# Building a nanobody around an exposed tyrosine and its acidic neighbours

The residue to look at in this site is a tyrosine in a loop, flanked by a proline and surrounded by acidic side chains. The target is a DUF3768 domain-containing protein from Caulobacteraceae, and the chain shown may be only one domain of it.

Target sequence: MSPSITTRYRISDLNDAFRKVGPVSGQWMLTRGVADQGAVFVALATRAVQSYDRFRPEDDPYGEHDFGSFHLAGQKLFWKIDYYDSSLSYGSENPADPNVTRRVITIMLASEY

The tyrosine is Tyr62. Pro61 sits beside it, and Glu58, Asp59, Glu64 and Asp66 supply the negative charge. The rest of the site is more mixed: Phe67 and Phe78 offer greasy surface on strands, Lys76 and Lys80 carry positive charge, and Tyr83, Tyr84 and Tyr113 add more aromatic rings.

The binder is a nanobody, numbered here sequentially along the chain rather than by an antibody scheme.

Starting nanobody: QVQLQQSGGGLVQAGGSLRLSCAASGRILRVYRSGWFRQAPGKEREFVGGIQDGTGATTYADSVRGRFTISRDDAKATVYLQMNSLKPEDTAVYYCATMVMVIVNGDTDSDNIWGQGTQVTVSS

Predicted structure:
Amino acid sequence: MSPSITTRYRISDLNDAFRKVGPVSGQWMLTRGVADQGAVFVALATRAVQSYDRFRPEDDPYGEHDFGSFHLAGQKLFWKIDYYDSSLSYGSENPADPNVTRRVITIMLASEY
Amino acid sequence: QVQLQQSGGGLVQAGGSLRLSCAASGRILRVYRSGWFRQAPGKEREFVGGIQDGTGATTYADSVRGRFTISRDDAKATVYLQMNSLKPEDTAVYYCATMVMVIVNGDTDSDNIWGQGTQVTVSS
Repeated sequence: MSPSITTRYRISDLNDAFRKVGPVSGQWMLTRGVADQGAVFVALATRAVQSYDRFRPEDDPYGEHDFGSFHLAGQKLFWKIDYYDSSLSYGSENPADPNVTRRVITIMLASEY
Repeated sequence: QVQLQQSGGGLVQAGGSLRLSCAASGRILRVYRSGWFRQAPGKEREFVGGIQDGTGATTYADSVRGRFTISRDDAKATVYLQMNSLKPEDTAVYYCATMVMVIVNGDTDSDNIWGQGTQVTVSS
């Protein structure tokens, strides 16, 4: 694809692609509460996030597919995608531009947020 | 109960500026993100722009990019929309929305709450 053509990505498409790829070191984070549940729980939570598709307008009014909640083994979890710059120090200047954005997804117990 | 109170709308001439405010009150554990939407007569509500609480990253609809700026004041729990170079096609009711985390019956829950709406009218 030619970089001289201005391609406008939908943020939801970028977020979905990132989430569906699965764990990438430094860009897929687990809180302590999730990690402490053990490897089987972590694997199941990861797959639940990768397959997540409950983006209804009332739950996702921004249409960005950047947040969700689910239950696993009787516990409520959240996941979210944050948009950082390439240094991971500041927020992205343009989350619709993957060349200037580092996405980080975090999976957490709802009680930890 | 968490509530959003909007202010700052009105009538302005094309090329002018307005600043809208959206102040949150109530039992809020944390704000995840906030944003602005608008609805013109006979049209569907459309996204204007948003801000993530943790990163401060902003996103904007193409129709307002470069003219509108979102900011927040965490001490006042308030989000602002600065609208510059206003055009007649920006005429709409503007709504703020905020995703918050609250405690419901001892559990953390998420909620998307909306302000009451503020009319902005841009005359030719």

In the starting model, framework residues Phe37 and Phe47 packed against Tyr62, while the three CDRs spread over the surrounding surface. Each round below altered the template, meaning the best design up to that point. All structures and outcomes here are computed: they come from a prediction model's scoring of the interface, and no experiment has confirmed any of them.

## Thr108→Asn/Asp109→Ile

Both residues are in CDR3. Thr108 packed on the target's Phe78 and Ala110 and hydrogen-bonded to the backbone of Ala110. Its neighbour Asp109 formed a salt bridge with the target's Lys76.

The double variant was far inferior by the score, so the template stayed as it was. The model no longer placed either new side chain with confidence. Isoleucine has no charge to offer Lys76, which probably hurt, though this round could not separate the two substitutions.

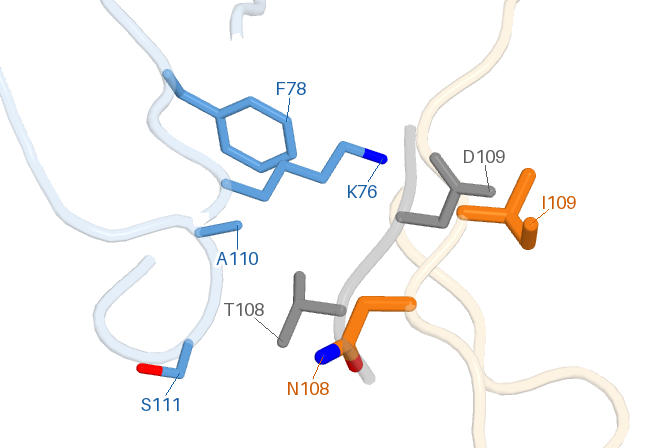
Close-up of Thr108→Asn/Asp109→Ile laid onto the earlier design's pose, with the old side chains gray, the new ones orange and the target's Lys76, Phe78, Ala110 and Ser111 blue. The close-ups each come from a single predicted structure, whose polar contacts are dashed; the text counts only contacts that most of the models share.

## Gly35→Glu

Gly35, in CDR1, had no side chain to contribute. Its backbone hydrogen-bonded to the target's Tyr62.

By the score, this single substitution was far inferior, and Gly35 was kept. No reliable position for Glu35 emerged. A likely reason is that glutamate brought both bulk and negative charge to a tight spot near an already acidic loop.

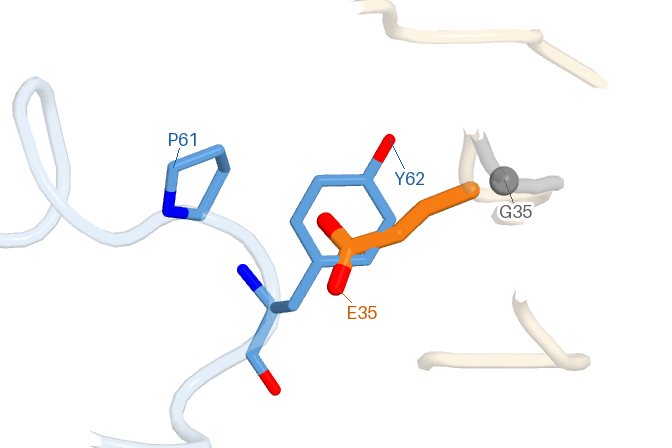
Close-up of Gly35→Glu laid onto the earlier design's pose, with the target's Pro61 and Tyr62.

## Gln52→Arg/Thr108→Ile

Gln52, in CDR2, packed on the target's Tyr83 and hydrogen-bonded to the backbones of Ile81 and Tyr83. Thr108 had the same contacts with Phe78 and Ala110 as before.

The pair was inferior by the score, and the template did not change. Arg52 actually gained salt bridges with Glu64, Asp66 and Asp82, and Ile108 still packed on Phe78 and Ala110. However, the hydrogen bond to Ala110 was gone, and the binder's Tyr32 lost its contacts with Asp66 and the backbone of Ile81. Arg52 may have competed with Tyr32 for Asp66, so the added charge pairs came at a cost.

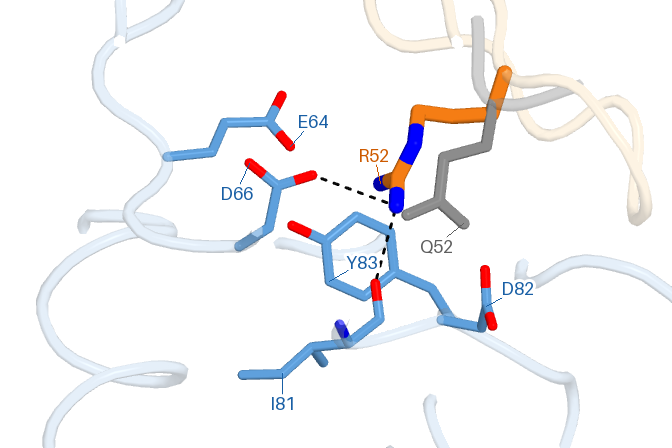
Close-up of Gln52→Arg from the double variant, with the target's Glu64, Asp66, Ile81, Asp82 and Tyr83.

## Arg30→Thr/Ser34→Leu

These CDR1 positions had unequal roles. Arg30 packed on the target's Tyr113 and hydrogen-bonded to its backbone, whereas Ser34 made only marginal contact with Tyr62.

The result was far inferior by the score, and neither substitution was carried forward. Neither new residue had a dependable modelled position. Threonine is shorter than arginine and uncharged, so contact with Tyr113 may have been harder to keep, but Leu34 could equally have been responsible.

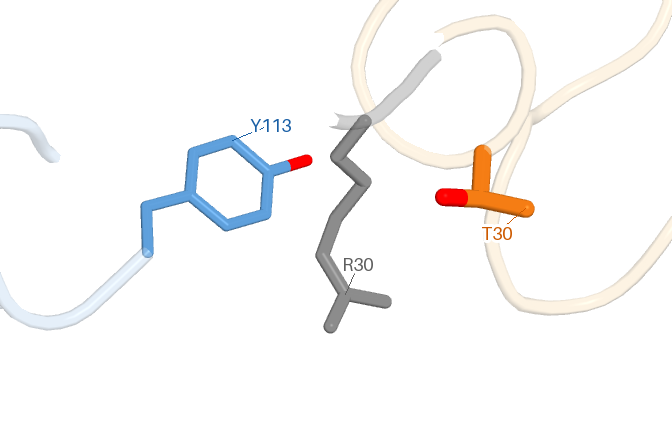
Close-up of Arg30→Thr from the double variant, laid onto the earlier design's pose, with the target's Tyr113.

## Tyr32→Asp/Ala57→Ile

Tyr32, in CDR1, was one of the busiest binder residues. It packed on the target's Asp66, Phe67, Lys80 and Tyr113, and hydrogen-bonded to Asp66 and to the backbones of Asp66 and Ile81. Ala57, in CDR2, packed on Tyr83 and Gly91.

Far inferior by the score, this pair left the template untouched. The model gave no trustworthy placement for Asp32 or Ile57. Aspartate removed an aromatic ring and put a negative charge near Asp66, a plausible source of trouble, although the contribution of Ile57 is unknown.

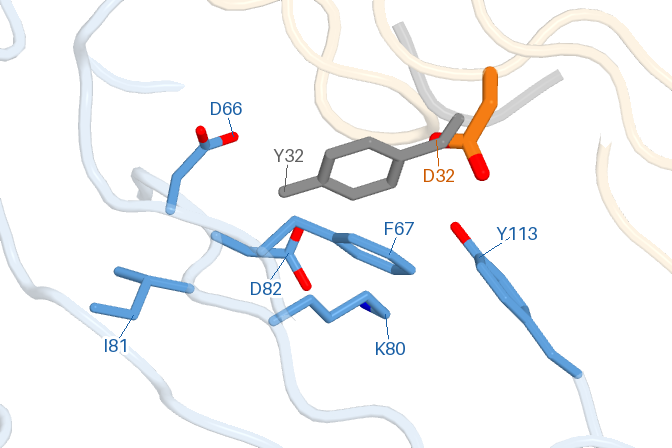
Close-up of Tyr32→Asp from the double variant, laid onto the earlier design's pose, with the target's Asp66, Phe67, Lys80, Ile81, Asp82 and Tyr113.

## Arg33→Ile

Arg33, in CDR1, packed on the target's Tyr62 and formed salt bridges with Glu64 and Asp66.

The variant was far inferior by the score, so Arg33 remained. The nanobody was modelled in a different pose, with Ile33 against the target's Val40, Phe41 and Leu44. Isoleucine cannot pair with acids, which probably removed a major reason to sit at the original site.

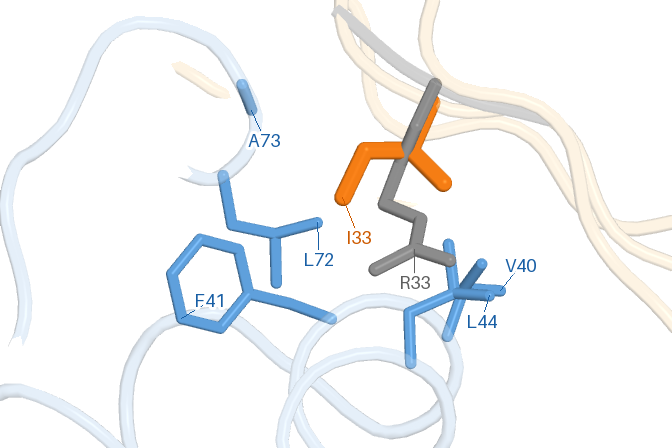
Close-up of Arg33→Ile with the old binder laid onto the new pose, showing the target's Val40, Phe41, Leu44, Leu72 and Ala73.

## Asp109→Gly

This round altered Asp109 alone. Its salt bridge with the target's Lys76 was the contact at stake.

The substitution proved far inferior by the score, and the template kept its aspartate. Gly109 had no confidently modelled position. Since glycine has no side chain, the lost charge pair with Lys76 is the likeliest explanation, and the same loss had occurred with Ile109.

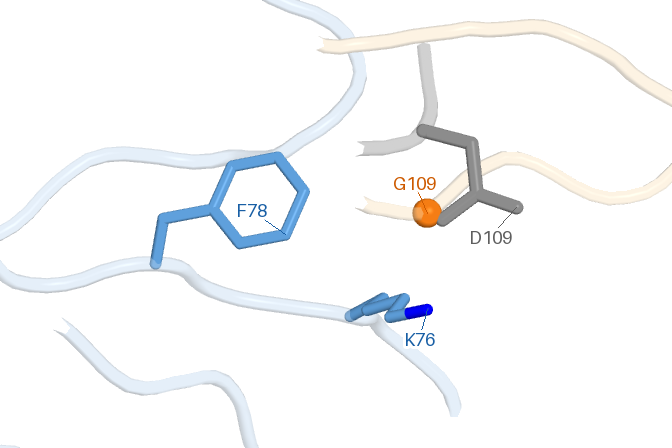
Close-up of Asp109→Gly, with the target's Lys76 and Phe78.

## Ala57→His/Thr58→Leu

Ala57 packed on the target's Tyr83 and Gly91. Next to it in CDR2, Thr58 only grazed Ser92 and Pro95.

The double variant was inferior by the score and was set aside. His57 packed on Tyr83 and Pro95 but no longer on Gly91, and Leu58 found no lasting contact. Nearby, Gln52 gained a hydrogen bond to Asp66 but lost the one to the backbone of Tyr83; Thr55 exchanged Asp82 for Gly91; and Tyr32 lost its bond to the backbone of Ile81. The larger histidine may have disturbed this close-fitting patch, though Leu58 was not tested separately.

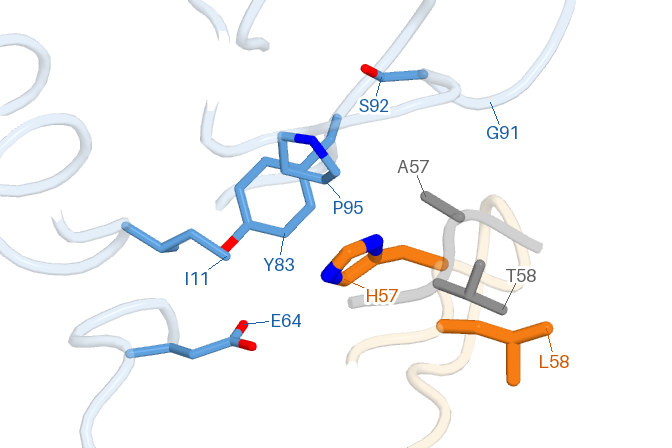
Close-up of Ala57→His/Thr58→Leu, with the target's Ile11, Glu64, Tyr83, Gly91, Ser92 and Pro95.

## Arg33→Asn/Ser34→Pro

Arg33 still held its salt bridges with the target's Glu64 and Asp66 and its packing on Tyr62. Ser34 remained at the edge of Tyr62.

By the score the pair was far inferior, leaving the template in place. Neither Asn33 nor Pro34 could be positioned with confidence. Asparagine is polar but uncharged, so it could not replace the salt bridges; proline may have added a separate problem by restricting the backbone.

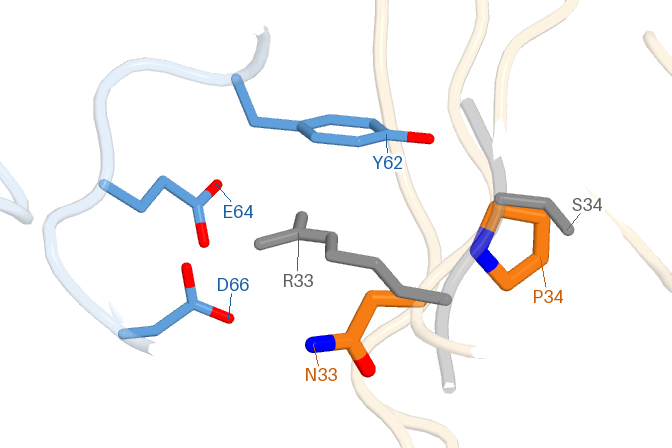
Close-up of Arg33→Asn/Ser34→Pro laid onto the earlier design's pose, with the target's Tyr62, Glu64 and Asp66.

## Arg33→Tyr

Here the arginine gave way to an aromatic residue, with the same Tyr62 packing and the same two salt bridges at stake.

Tyr33 was far inferior by the score, and Arg33 stayed. Its modelled position was too uncertain to read contacts from. An aromatic ring might have suited Tyr62, but it carries no positive charge for Glu64 and Asp66, and that again seems the likely weakness.

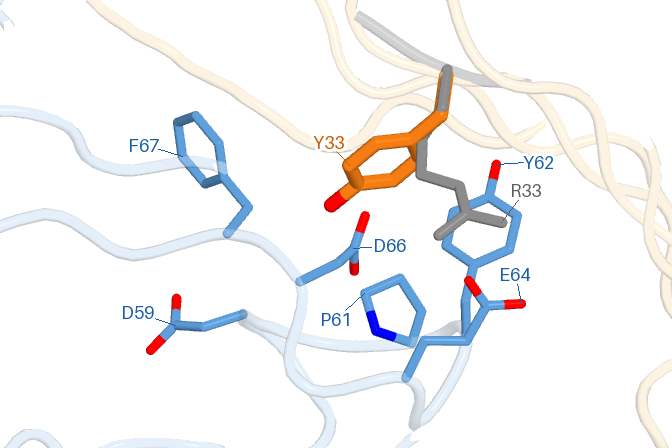
Close-up of Arg33→Tyr laid onto the earlier design's pose, with the target's Asp59, Pro61, Tyr62, Glu64, Asp66 and Phe67.

## Thr55→Ile

Thr55, in CDR2, packed on the target's Asp82, Tyr83 and Tyr84. Its backbone also hydrogen-bonded with the backbone of Gly91.

This substitution was inferior by the score, and Thr55 was retained. Ile55 packed on Tyr84 and Gly91, but the backbone hydrogen bond and the contacts with Asp82 and Tyr83 disappeared. Tyr32 also lost its packing on Asp66 and its bond to the backbone of Ile81. The bulkier, wholly nonpolar side chain probably fitted this partly polar spot less well.

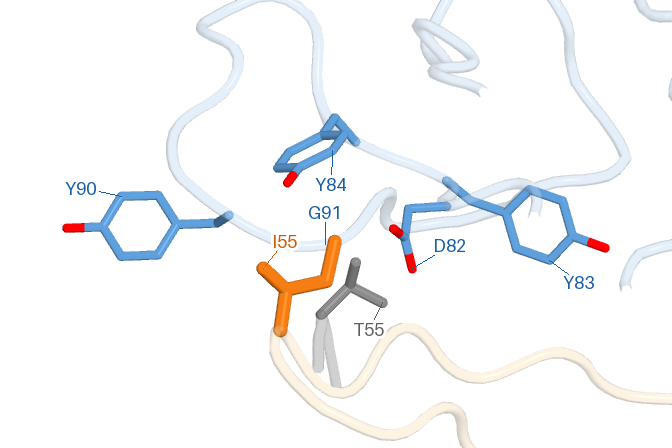
Close-up of Thr55→Ile, with the target's Asp82, Tyr83, Tyr84, Tyr90 and Gly91.

## Met99→Leu

Met99, in CDR3, packed on the target's Phe67. Leucine is also nonpolar, but branched and less flexible.

Leu99 was superior by the score and became part of the new template. It kept the packing on Phe67, while hydrogen bonds from Arg30 to the backbone of Tyr113 and from Asn112 to the backbone of Glu58 were lost. The listed contacts therefore do not explain the gain; they show only that leucine was compatible with Phe67.

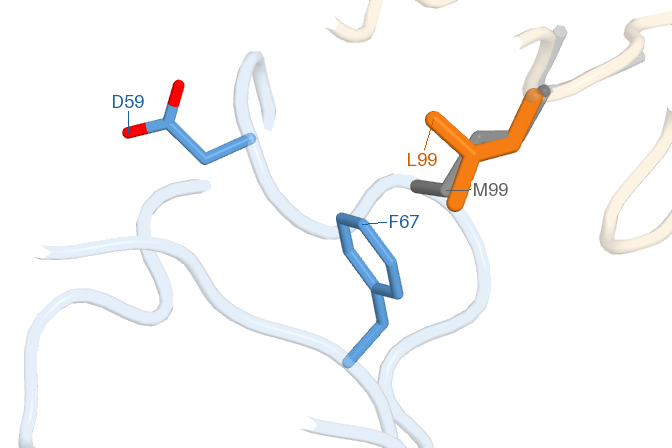
Close-up of Met99→Leu, with the target's Asp59 and Phe67.

## Thr108→Trp

In the Leu99 template, Thr108 packed on the target's Ala110 and hydrogen-bonded to its backbone.

Tryptophan was far inferior by the score, so Thr108 was kept. The model offered no confident position for the new ring. Tryptophan is much larger than threonine and was probably too bulky here.

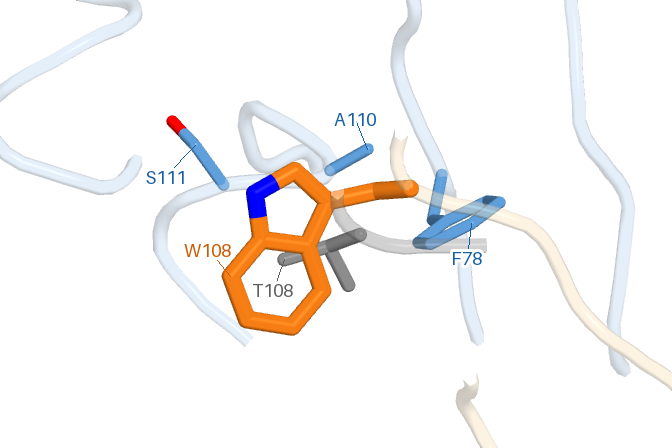
Close-up of Thr108→Trp, with the target's Phe78, Ala110 and Ser111.

## Ser34→Ile/Gly35→Leu

Ser34 lightly touched the target's Tyr62, and the backbone of Gly35 hydrogen-bonded to that same tyrosine.

The pair came out far inferior by the score, and the template carried on with Ser34 and Gly35. Neither replacement was placed reliably. Leu35, like Glu35 before it, put a side chain where glycine has none, so crowding is a reasonable suspicion, with Ile34 as a possible contributor.

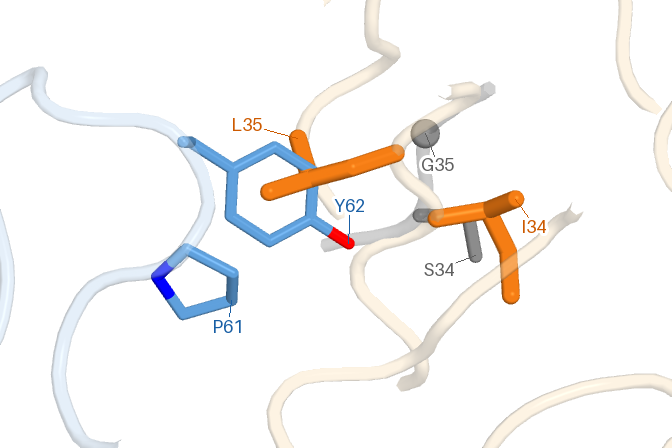
Close-up of Ser34→Ile/Gly35→Leu laid onto the earlier design's pose, with the target's Pro61 and Tyr62.

## Ser34→Gly/Thr98→Leu

Both Ser34, in CDR1, and Thr98, in CDR3, made only slight contact with the target's Tyr62.

This version was inferior by the score and was not adopted. Gly34 and Leu98 still made only slight contact with Tyr62, and Tyr32 even gained packing on Tyr113. Nothing in these contacts accounts for the decline.

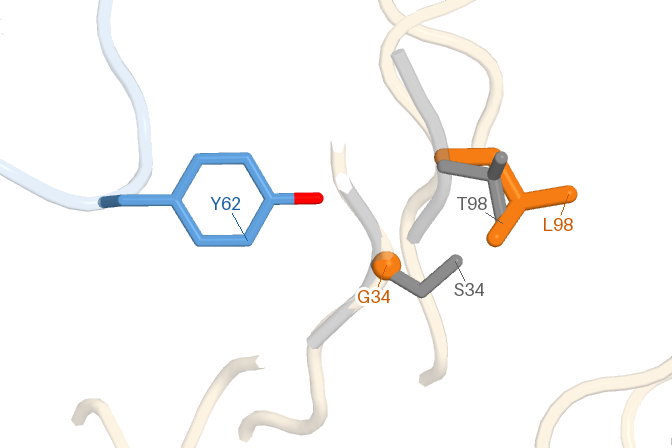
Close-up of Ser34→Gly/Thr98→Leu, with the target's Tyr62.

## Thr55→Ser/Met101→Leu

Thr55 had its packing on the target's Asp82, Tyr83 and Tyr84 and its backbone bond with Gly91. Met101, in CDR3, packed on Phe67, Phe78 and Tyr113.

The double variant was superior by the score, and both substitutions entered the template. Ser55 kept the backbone bond with Gly91 and the packing on Tyr84, and its side chain gained a hydrogen bond to the backbone of Tyr83. Leu101 kept Phe78 and Tyr113 but not Phe67. A small polar residue appeared to suit position 55, but how the two substitutions shared the gain is unknown.

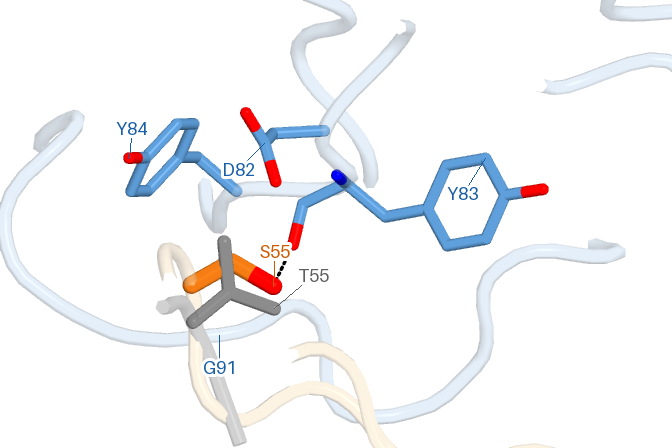
Close-up of Thr55→Ser from the double variant, with the target's Asp82, Tyr83, Tyr84 and Gly91.

## Arg33→Lys/Gly54→Leu

Arg33 packed on the target's Tyr62 and bridged Glu64 and Asp66. Gly54, in CDR2, was at the margin of Asp82 and Tyr84.

The combination was superior by the score, so Lys33 and Leu54 joined the template. Lys33 kept the packing on Tyr62 and the salt bridge with Asp66, though not the one with Glu64. Leu54 touched Lys80, Asp82 and Tyr84 only lightly, and Thr59 lost its contacts with Glu64 and Pro95. One possible benefit was that the binder's Arg65 no longer lay close to the target's like-charged Arg8. Neither substitution can be credited alone.

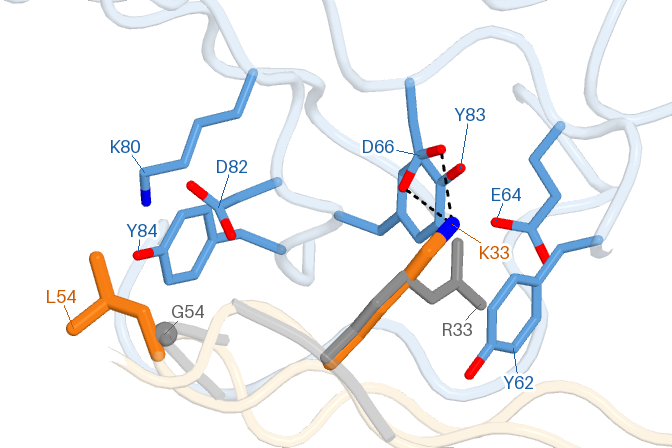
Close-up of Arg33→Lys/Gly54→Leu, with the target's Tyr62, Glu64, Asp66, Lys80, Asp82, Tyr83 and Tyr84.

## Lys33→Arg/Asn112→His

This round restored arginine at position 33 and altered Asn112, in CDR3. Lys33 held Tyr62 and Asp66; Asn112 packed on the target's Pro61 and hydrogen-bonded to the backbone of Asp59.

The pair was far inferior by the score, and the template kept Lys33 and Asn112. Arg33 recovered both salt bridges, and Thr59 regained its contacts with Glu64 and Pro95. His112 packed on Asp59 and Pro61 but lost the hydrogen bond. That loss may have contributed, yet it seems small beside the drop, and the two substitutions were not separated.

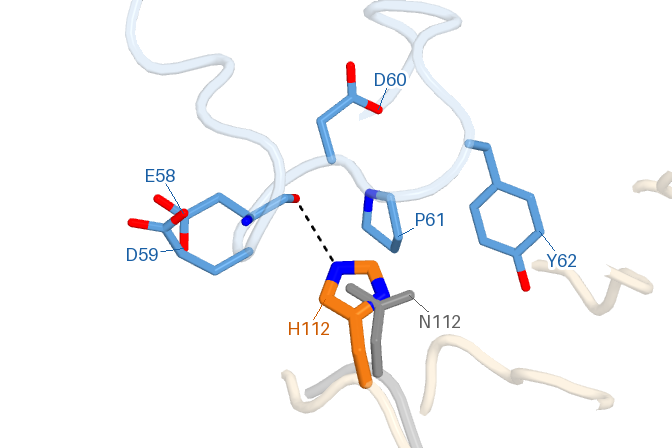
Close-up of Asn112→His from the double variant, with the target's Glu58, Asp59, Asp60, Pro61 and Tyr62.

## Gly35→Phe/Ser110→Asp

Gly35 still offered its backbone hydrogen bond to the target's Tyr62. Ser110, in CDR3, packed on Phe67.

Far inferior by the score, this pair was also left out of the template. The nanobody moved to a different pose, in which Phe35 had no steady contact and the backbone of Asp110 hydrogen-bonded to the target's Arg32. A large side chain at position 35 again coincided with loss of the site, although Asp110 may have played a part.

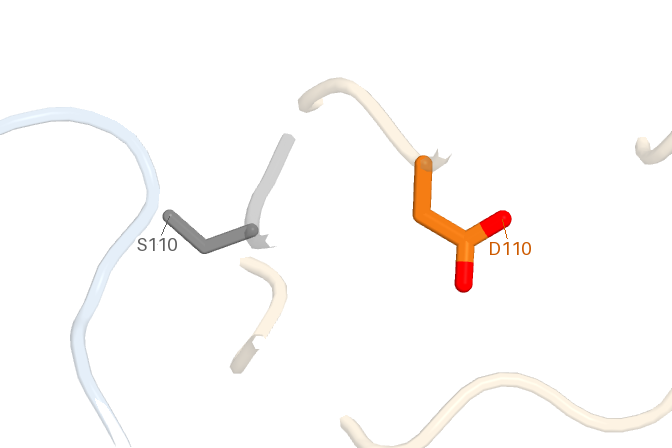
Close-up of Ser110→Asp from the double variant, with the old binder laid onto the new pose and no target residue close enough to be drawn.

## The best design

The overall best was the template from the Arg33→Lys/Gly54→Leu round. It carried Lys33, Leu54, Ser55, Leu99 and Leu101, and was far superior to the starting nanobody by the score, with a confidently predicted interface.

Final nanobody: QVQLQQSGGGLVQAGGSLRLSCAASGRILRVYKSGWFRQAPGKEREFVGGIQDLSGATTYADSVRGRFTISRDDAKATVYLQMNSLKPEDTAVYYCATLVLVIVNGDTDSDNIWGQGTQVTVSS

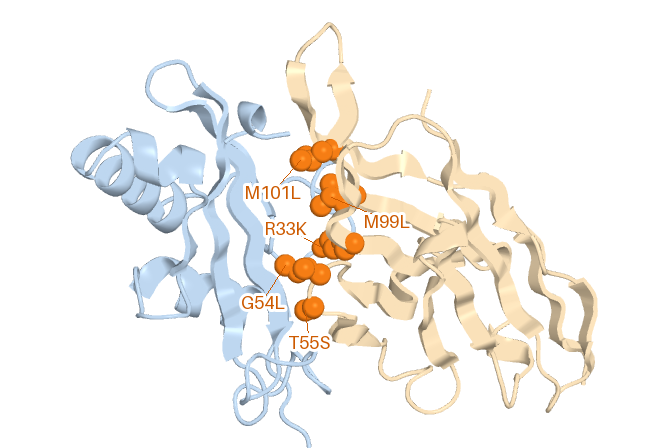
The whole final complex, with the target pale blue, the binder pale orange and the side chains that differ from the start shown as orange spheres.

## What this target wants from a binder

The predictions favored a positive charge at binder position 33, facing Tyr62 and the nearby acids. Arginine and lysine both appeared in successful templates, while isoleucine and tyrosine, each tested alone, were far inferior. Asparagine fared as badly, but alongside Pro34. At the other end of the site, Asp109 was worth keeping opposite Lys76: removing its charge with glycine alone was enough for a large decline.

Position 35 favored glycine, whose backbone met Tyr62. Glutamate alone failed badly, and leucine and phenylalanine did so in pairs. Position 108 favored threonine; tryptophan alone was far inferior, while asparagine and isoleucine were tested only in company.

In CDR2, position 55 favored a small polar residue near Tyr83, Tyr84 and Gly91. Isoleucine alone was inferior, whereas serine succeeded together with Leu101. Small Ala57 also looked worth keeping, though its replacements were never isolated.

For the greasy surface, Leu99 against Phe67 was the one gain traceable to a single substitution. Leu101 against Phe78 and Tyr113 was compatible with a better design, as was Leu54, but neither has been shown to help by itself. Tyr32 and Asn112 are sensible to preserve for their contacts, with the caution that their replacements were tested only in pairs.

The things to avoid, then, are an uncharged residue at 33, any side chain at 35, loss of the acid at 109 and excess bulk at 55 or 108. The Gln52→Arg/Thr108→Ile round adds a broader warning: new salt bridges did not guarantee a better predicted interface when neighbouring contacts were lost.